# Mutating a minibinder against a Brumimicrobium DUF2007 protein

The target is a DUF2007 domain-containing protein from Brumimicrobium.

Target sequence: MWKKIKDWIQKILPNNTEFEKNRLVYRTSQSHLASIMKLKLEEEGIQVILINKMDSSYNNFGQIELYVHQNDVIRAKYIIEKPHE

Starting binder sequence: SPPTPQEQQNLREMEAMIRKNKRNIAKDREFLRQLRRAGSPGNRKMIRKTEKAAALFEGVNIILRLLMRSIRYGDEEAFAQAMAAIPALDAFAN

This is the structural model for those sequences.
């Protein structure tokens, strides 16, 4: 009984949390730059998660961070570092 | 009746799983706080995905605690509740 239940648990649960599957690729204090970069990555088919690390009570100029799935990190960094055209 | 040696081993495995799941629930809850605070409409899909994952970890821990009560105390109602919850959580997972 327990072995069958254990096997079922392993089937339905993810191995890692959702946070652990995502990687930071871009950080800025300027919200418009974060928005532009997010759109640029999304145009290339990369799903982007935006996190605002600002503490509005202490630091209005904190960091805005963009995360992508670990499988997209290399492509995302290439796009971010690509010169403007 | 006290648990058999095999049941004692199963209880230890269940406890280890509960501890691991509790750590993962805490990580998902912190991630949810960050996703929601940002207020970005683009985070909605990840919020739903993370909520579902946290609910799965929580549901499994409910089932594990019921199974542990069944073993430790001979609680037949706890066993019946655990068995009834398995197909419900499986349907939720899919």
């Amino acid at each position: 009984m327990w072995k069958k239940i254990k096997d079922w648990i392993q089937k339905i649960l993810p191995n890692n949390t959702e946070f652990e599957k995502n990687r930071l690729v871009y950080r800025t204090s300027q919200s418009h730059l974060a928005s532009i970069m997010k759109l640029k990555l999304e145009e290339e088919g990369i799903q982007v998660i935006l996190i605002n690390k600002m503490d509005s009570s202490y630091n209005n100029f904190g960091q805005i961070e963009l995360y992508v799935h670990q499988n997209d990190v290399i492509r995302a960094k290439y796009i971010i570092e690509k010169p403007h055209e | 009746s006290p648990p058999t040696p095999q049941e004692q081993q199963n209880l230890r495995e269940m406890e280890a799983m509960i501890r691991k799941n509790k750590r993962n629930i805490a990580k998902d809850r912190e991630f949810l706080r960050q996703l929601r605070r940002a207020g970005s409409p683009g985070n909605r899909k990840m919020i739903r995905k993370t909520e579902k994952a946290a609910a799965l970890f929580e549901g499994v821990n409910i089932i594990l605690r019921l199974l542990m009560r069944s073993i430790r105390y001979g609680d037949e109602e706890a066993f019946a509740q655990a068995m009834a919850a398995i197909p419900a959580l499986d349907a939720f997972a899919n």

All structures and all effects on binding described here come from computation, not from experiment.

## Mutant 1: N24D

What happens when Asn24, in the binder's first helix, becomes aspartate?

Result: Predicted affinity is essentially unchanged, and the starting design remains the parent sequence. Both side chains rest against the target's Thr17. They are nearly the same shape, so this contact seems to tolerate the added negative charge.

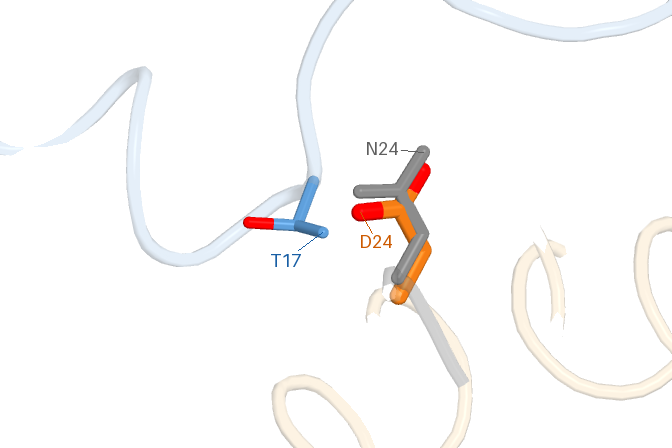
N24D beside target Thr17, with the old side chain in gray, the new one in orange and the target in blue. Throughout, dashed lines are the polar contacts of just the one model drawn; the text counts only contacts that most of the models share.

## Mutant 2: S40D and F57Y

How does the binder fare with aspartate at loop position 40 and tyrosine at position 57 in helix 2?

Result: It ranks higher and becomes the parent sequence. Ser40 only grazes the target's Lys38 and Leu50, whereas Asp40 forms a salt bridge with the lysine and settles against the leucine. Tyr57 keeps phenylalanine's contact with target Leu13, though here it loses Pro14. The new charge pair is a plausible cause of the gain, but neither mutation is tested alone.

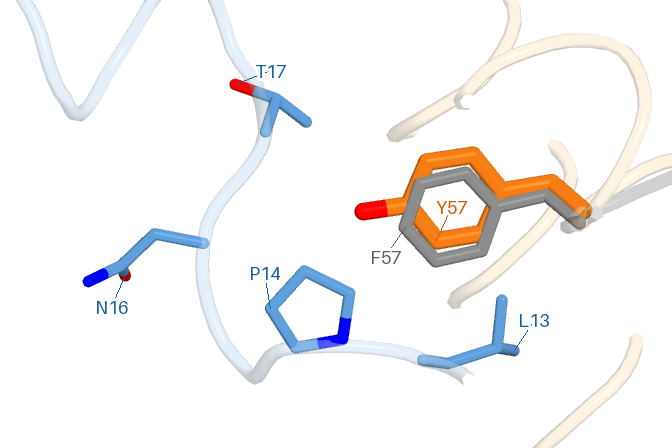
F57Y with target Leu13, Pro14, Asn16 and Thr17.

## Mutant 3: M14V, D40N and I86W

What follows from combining M14V in helix 1, D40N in the loop and I86W in helix 3?

Result: Computed binding goes down, so the parent sequence stays. Neutral Asn40 trades the salt bridge to target Lys38 for a hydrogen bond to the backbone of target Leu50. Val14 still meets the target's Trp2, and Trp86 its Ile5 and Trp8, but binder Met17 loses target Ile9 and binder Ala38 loses Leu50. Either the missing charge or the altered hydrophobic fit could be responsible.

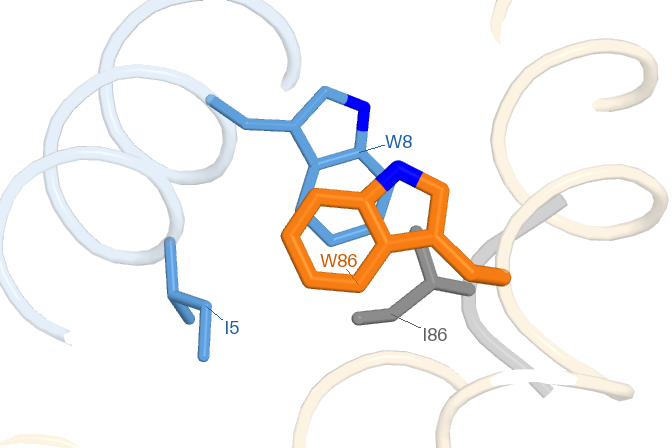
I86W with target Ile5 and Trp8.

## Mutant 4: K27E

Does reversing the charge at position 27 in helix 1 matter?

Result: The mutation brings a predicted loss and is dropped. Lys27 lies against the target's Thr17 and pairs with its Glu20, while Glu27 holds no lasting contact. Nearby, binder Asp28, Phe31 and Gln34 each lose a partner, although Phe31 finds others. Repulsion from Glu20 may be unsettling this stretch of helix.

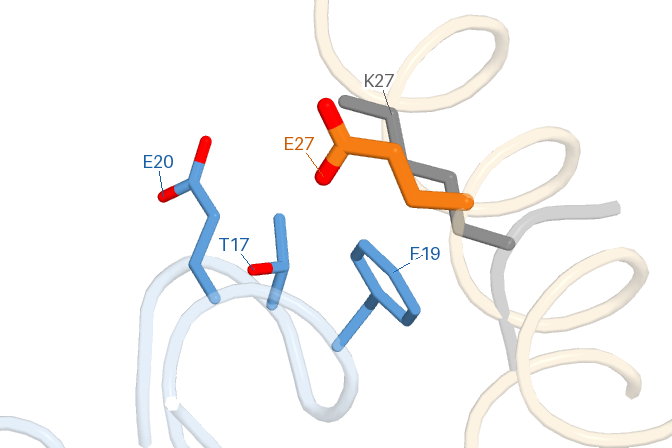
K27E with target Thr17, Phe19 and Glu20.

## Mutant 5: N10Y, N43I and K45L

How do three more hydrophobic residues perform, Tyr10 in helix 1 and Ile43 and Leu45 in helix 2?

Result: This mutant is inferior by the score and is set aside. Ile43 touches target Ile49 but cannot reproduce the hydrogen bond from the Asn43 side chain to the backbone of target Leu50. Tyr10 stays on target Trp2, and Leu45 gives up only a faint contact with target Gln47. The lost hydrogen bond is a reasonable suspect, though it is not isolated.

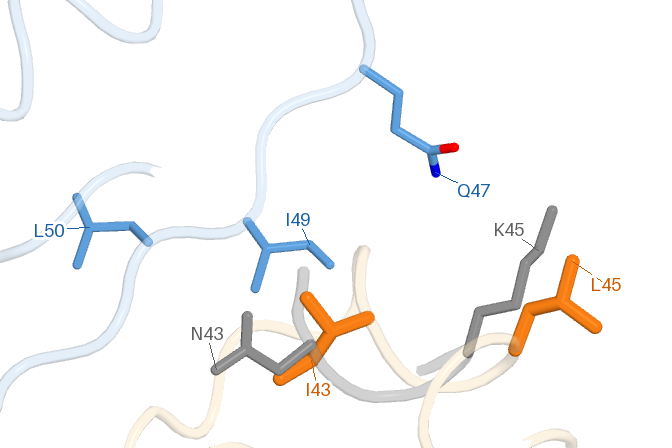
N43I and K45L with target Gln47, Ile49 and Leu50.

## Mutant 6: D28M and R37G

What is the effect of placing methionine at 28 and glycine at 37, both in helix 1?

Result: Predicted affinity decreases, and neither mutation is kept. Asp28 touches the target's Thr17 and hydrogen-bonds to the backbone of its Glu18. Met28 cannot make that bond and leans on target Phe19 instead, while neighboring contacts rearrange. Gly37 loses the arginine's contact with target Asp55, and glycine tends to destabilize helices, so both mutations may contribute.

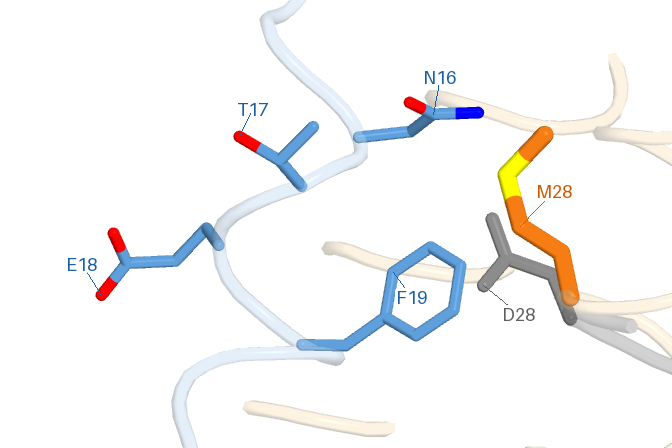
D28M with target Asn16, Thr17, Glu18 and Phe19.

## Mutant 7: L35M

How does methionine compare with leucine at position 35 in helix 1?

Result: Computed binding goes up, and L35M joins the parent sequence. Leu35 touches target Ile51, whereas Met35 spans both Ile49 and Ile51 on the same strand. Binder Phe31 also reaches Ile49, and binder Asp28 adds contact with target Glu18. The longer, unbranched side chain probably adapts better to this hydrophobic surface.

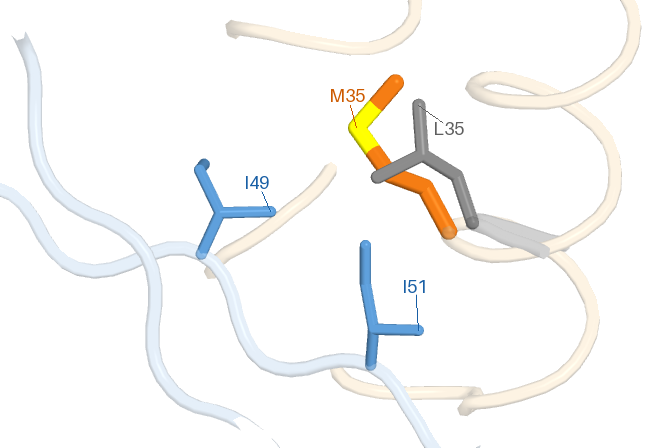
L35M with target Ile49 and Ile51.

## Mutant 8: N10D, A54L and L64N

What comes of N10D in helix 1 together with A54L and L64N in helix 2?

Result: The combination is superior by the score, and all three mutations are carried forward. Asp10 meets target Trp2 just as asparagine does, and position 54 has no stable target contact before or after. Asn64 retains Trp2 but loses target Ile9. These contacts do not explain the improvement.

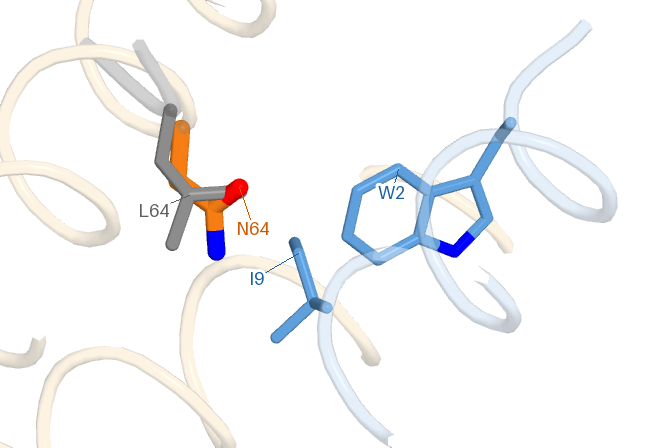
L64N with target Trp2 and Ile9.

## Mutant 9: Q34M

Does exchanging Gln34 in helix 1 for methionine alter the ranking?

Result: The mutant ranks about level with the parent sequence, which is retained. Met34 keeps the contact with target Ile51 and extends to target Phe19. An extra hydrophobic contact therefore need not raise predicted affinity.

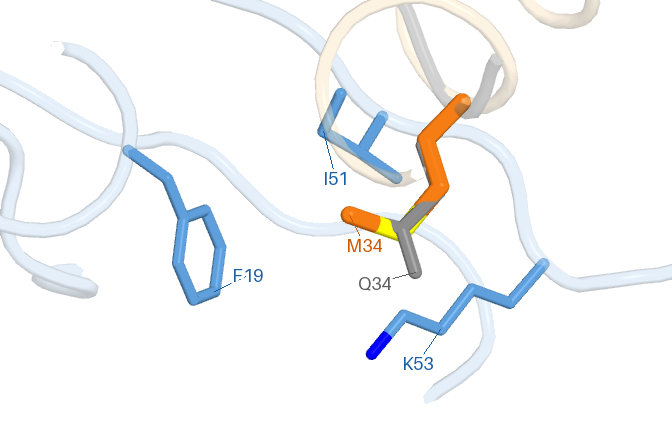
Q34M with target Phe19, Ile51 and Lys53.

## Mutant 10: D10E, F31L and N43D

How does the design respond to D10E and F31L in helix 1, plus N43D in helix 2?

Result: Predicted affinity decreases sharply, and the mutant is discarded. Phe31 covers the target's Glu18, Phe19, Ile49 and Ile51, but the smaller Leu31 misses both isoleucines. Asp43 lacks asparagine's amide donor and loses the hydrogen bond to the backbone of target Leu50, from which binder Ala38 and Asp40 also withdraw. Since Glu10 stays on target Trp2, a looser hold on the strand is the likelier explanation.

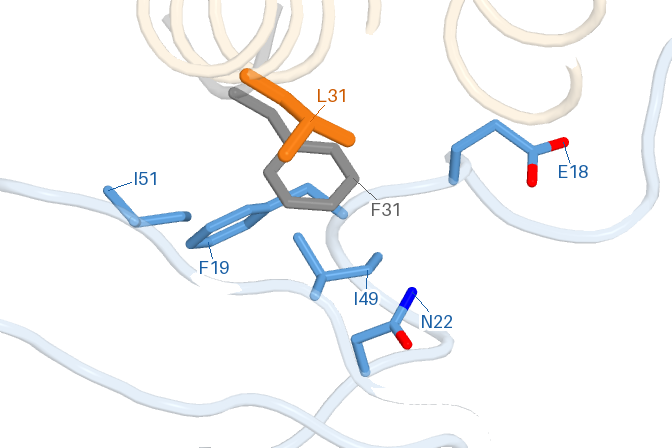
F31L with target Glu18, Phe19, Asn22, Ile49 and Ile51.

## Mutant 11: A38L

What happens when Ala38 in helix 1 grows into leucine?

Result: The mutant ranks lower, so alanine stays. Ala38 sits against the target's Leu50 and Ile51. Leu38 keeps Leu50 but exchanges Ile51 for target Asn52, and binder Phe31 shifts from the target's Ile49 to its Asn22. The added bulk appears to disturb how the helix lies along the strand.

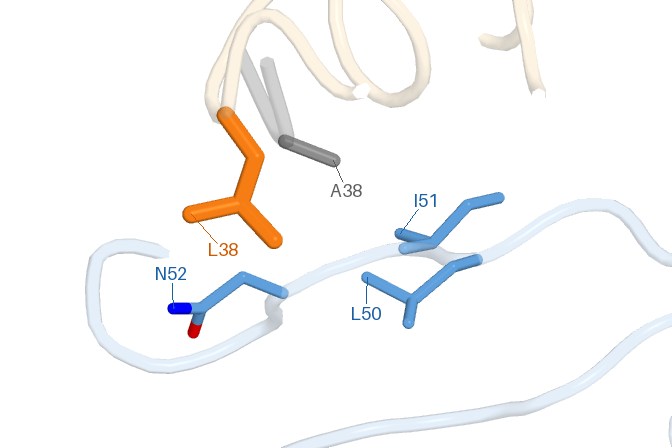
A38L with target Leu50, Ile51 and Asn52.

## Mutant 12: Q34L, M35L and D40S

How does Q34L in helix 1 fare alongside a return to the starting residues at 35 and 40?

Result: Computed binding goes down, and the parent sequence stands. Leu34 touches target Lys53 as well as Ile51. However, Leu35 sits on Ile51 rather than target Ile49, binder Phe31 also loses Ile49, and Ser40 cannot form the salt bridge to target Lys38. Binder Lys49 loses its bridge to target Glu18 too. The decline is consistent with undoing mutations from two earlier gains.

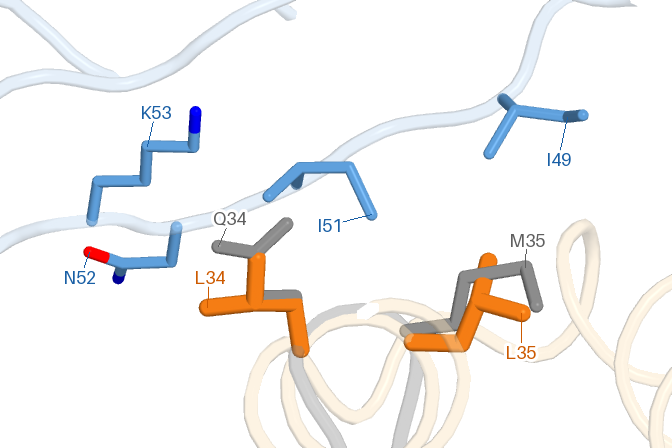
Q34L and M35L with target Ile49, Ile51, Asn52 and Lys53.

## Mutant 13: Q34L, T50K and Y57H

What if Q34L is instead combined with T50K and Y57H in helix 2?

Result: There is a large predicted loss, and none of the three is kept. Leu34 still meets target Ile51, and His57 meets target Leu13 and Pro14, as Tyr57 does in the current parent sequence. Lys50, though, loses threonine's contact with target Glu18, and binder Asp28 lets go of the target's Thr17 and Glu18, backbone hydrogen bond included. The long lysine may disrupt the fit against this target loop, although its effect is not separated from the others.

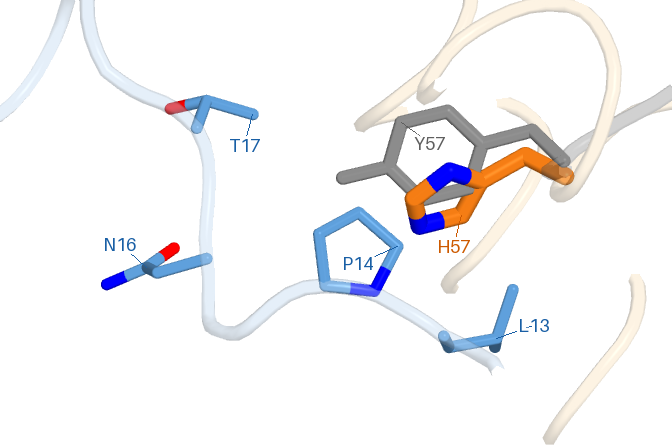
Y57H with target Leu13, Pro14, Asn16 and Thr17.

## Mutant 14: K27L and Y57I

What do aliphatic side chains do at position 27 in helix 1 and position 57 in helix 2?

Result: Computed binding holds roughly steady, and the parent sequence is unchanged. Leu27 gives up the salt bridge to target Glu20 but keeps the target's Thr17 and adds its Phe19. Ile57 only brushes target Leu13. Unless opposing effects cancel, neither the bridge nor the aromatic ring is essential, which suggests that K27E suffers from more than a missing salt bridge.

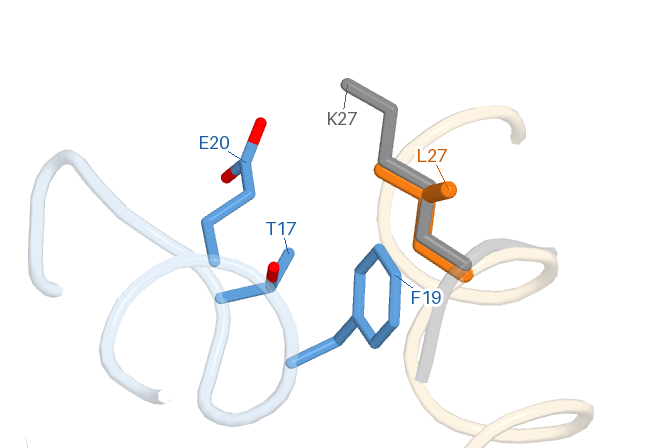
K27L with target Thr17, Phe19 and Glu20.

## Mutant 15: D40P and F79V

How does proline at loop position 40 perform when paired with valine at 79 in helix 3?

Result: The pair is inferior by the score and is not adopted. Pro40 loses aspartate's contacts with target Lys38 and Leu50, and binder Phe31 slips off target Ile49. Val79 removes only a marginal contact with target Met1. Losing Asp40 again accompanies a decline, though either mutation might also affect the binder's own fold.

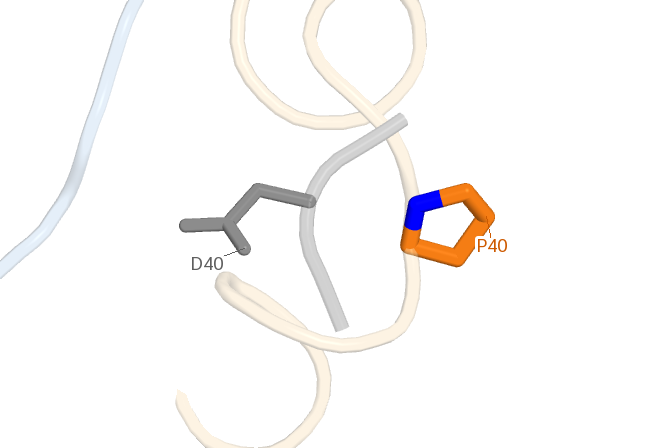
D40P, with the old binder laid onto the new pose and no target residue near enough to be drawn.

## Mutant 16: D10E

Does lengthening the acidic side chain at position 10 in helix 1 matter on its own?

Result: Predicted affinity stays about the same, and Asp10 is retained. Both residues lie against target Trp2. This supports the inference that the steep drop in mutant 10 comes from F31L, N43D or both.

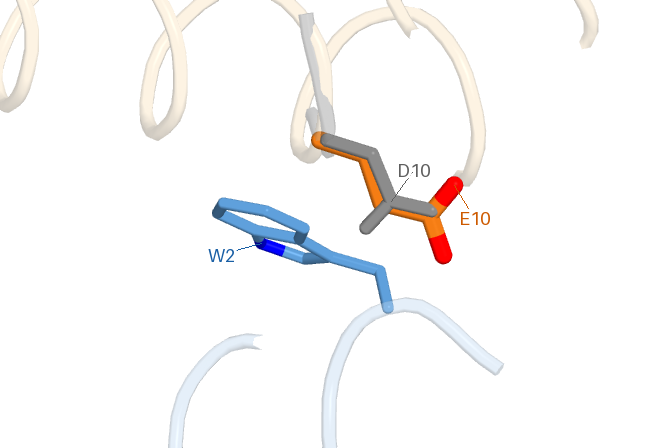
D10E with target Trp2.

## Mutant 17: R37K

How does lysine compare with arginine at position 37 in helix 1?

Result: The two rank about equally, so arginine stays. In the current parent sequence Arg37 rests on target Met54, while Lys37 finds no consistent partner. That contact seems dispensable, which points toward D28M or the glycine itself as the trouble in mutant 6.

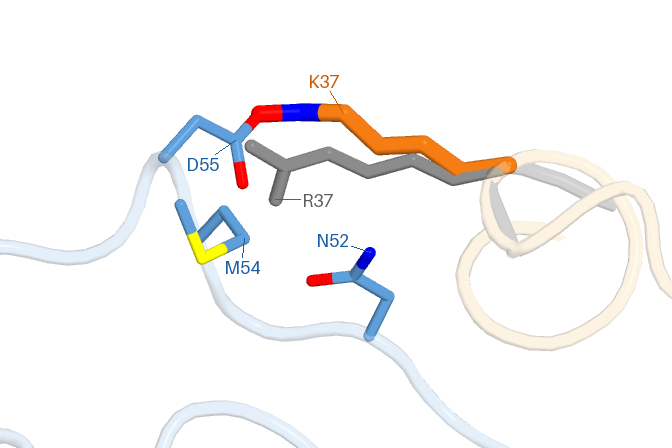
R37K with target Asn52, Met54 and Asp55.

## Mutant 18: V60A

What is the effect of trimming Val60 in helix 2 to alanine?

Result: No clear predicted gain or loss appears, and valine remains. Val60 touches the target's Ile9 and Leu13, while Ala60 reaches only Leu13. Binder Met17 also covers Ile9, which may explain why the smaller residue is tolerated.

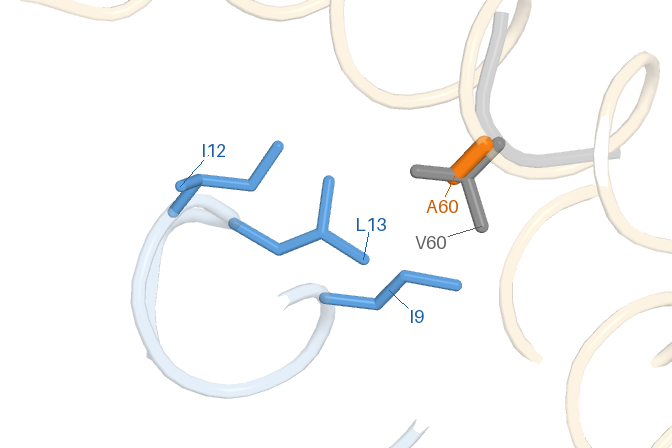
V60A with target Ile9, Ile12 and Leu13.

## Mutant 19: D90H and A93Q

What happens with histidine at 90 and glutamine at 93, both in helix 3?

Result: Computed binding is much the same, and the parent sequence is kept. Like aspartate, His90 both contacts and hydrogen-bonds to target Trp8, and Gln93 takes over alanine's contact with target Ile12. The preserved interactions probably account for the even outcome.

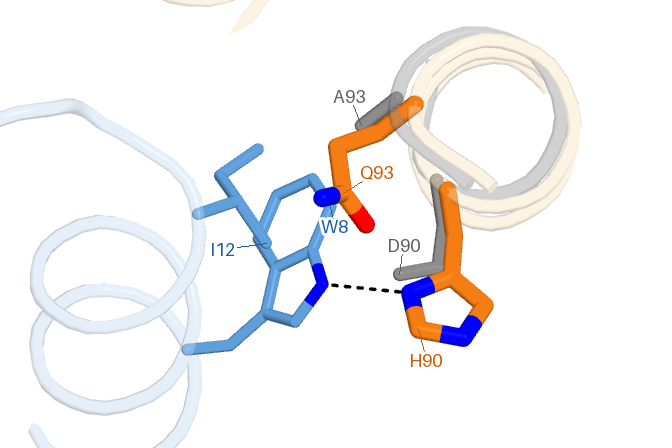
D90H and A93Q with target Trp8 and Ile12.

## The resulting design and what the target favors

The best design is mutant 8, which carries N10D, L35M, S40D, A54L, F57Y and L64N. It ranks far higher than the starting design, and its interface is predicted with confidence.

Final binder sequence: SPPTPQEQQDLREMEAMIRKNKRNIAKDREFLRQMRRAGDPGNRKMIRKTEKALALYEGVNIINRLLMRSIRYGDEEAFAQAMAAIPALDAFAN

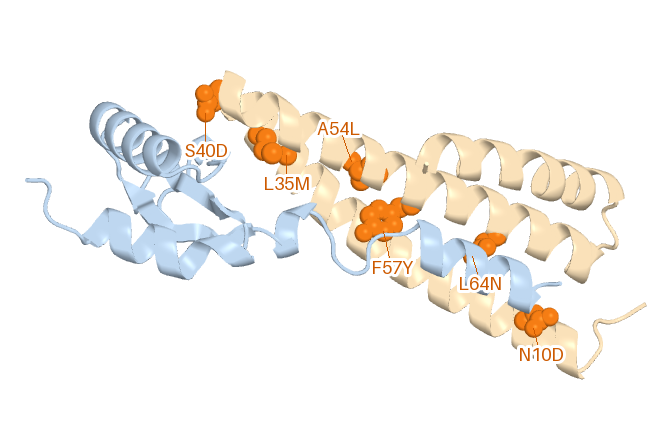
The whole final complex, with the target in pale blue, the binder in pale orange and the side chains that differ from the start as orange spheres.

The predictions favor a close hydrophobic fit to the target strand bearing Ile49, Leu50 and Ile51. The binder supplies it with an aromatic ring at 31, a flexible methionine at 35 and a small alanine at 38. Single mutations support the choices at 35 and 38, while the case for Phe31 rests on a combined mutant.

Around this patch, the favored designs keep specific polar partners. Binder Asp40 pairs with target Lys38, Asn43 bonds to the target backbone at Leu50, and Asp28 bonds to it at Glu18 and Phe19, with the compact binder Thr50 nearby. Every mutant that replaces one of these ranks lower, though always with other mutations present.

The target's Trp2, Ile5, Trp8, Ile9, Ile12 and Leu13 form another hydrophobic surface, covered by largely nonpolar binder residues including Met14, Met17, Tyr57, Val60, Ile63, Leu67, Ile86 and Leu89. The predictions allow more freedom here, accepting some substitutions at binder positions 10, 57, 60, 90 and 93.

On the binder, the predictions argue against a negative charge at 27 and added bulk at 38. With less certainty, they also disfavor a smaller residue at 31, an uncharged one at 40, lysine at 50, and any side chain at 28 or 43 that gives up its hydrogen bond to the target's backbone.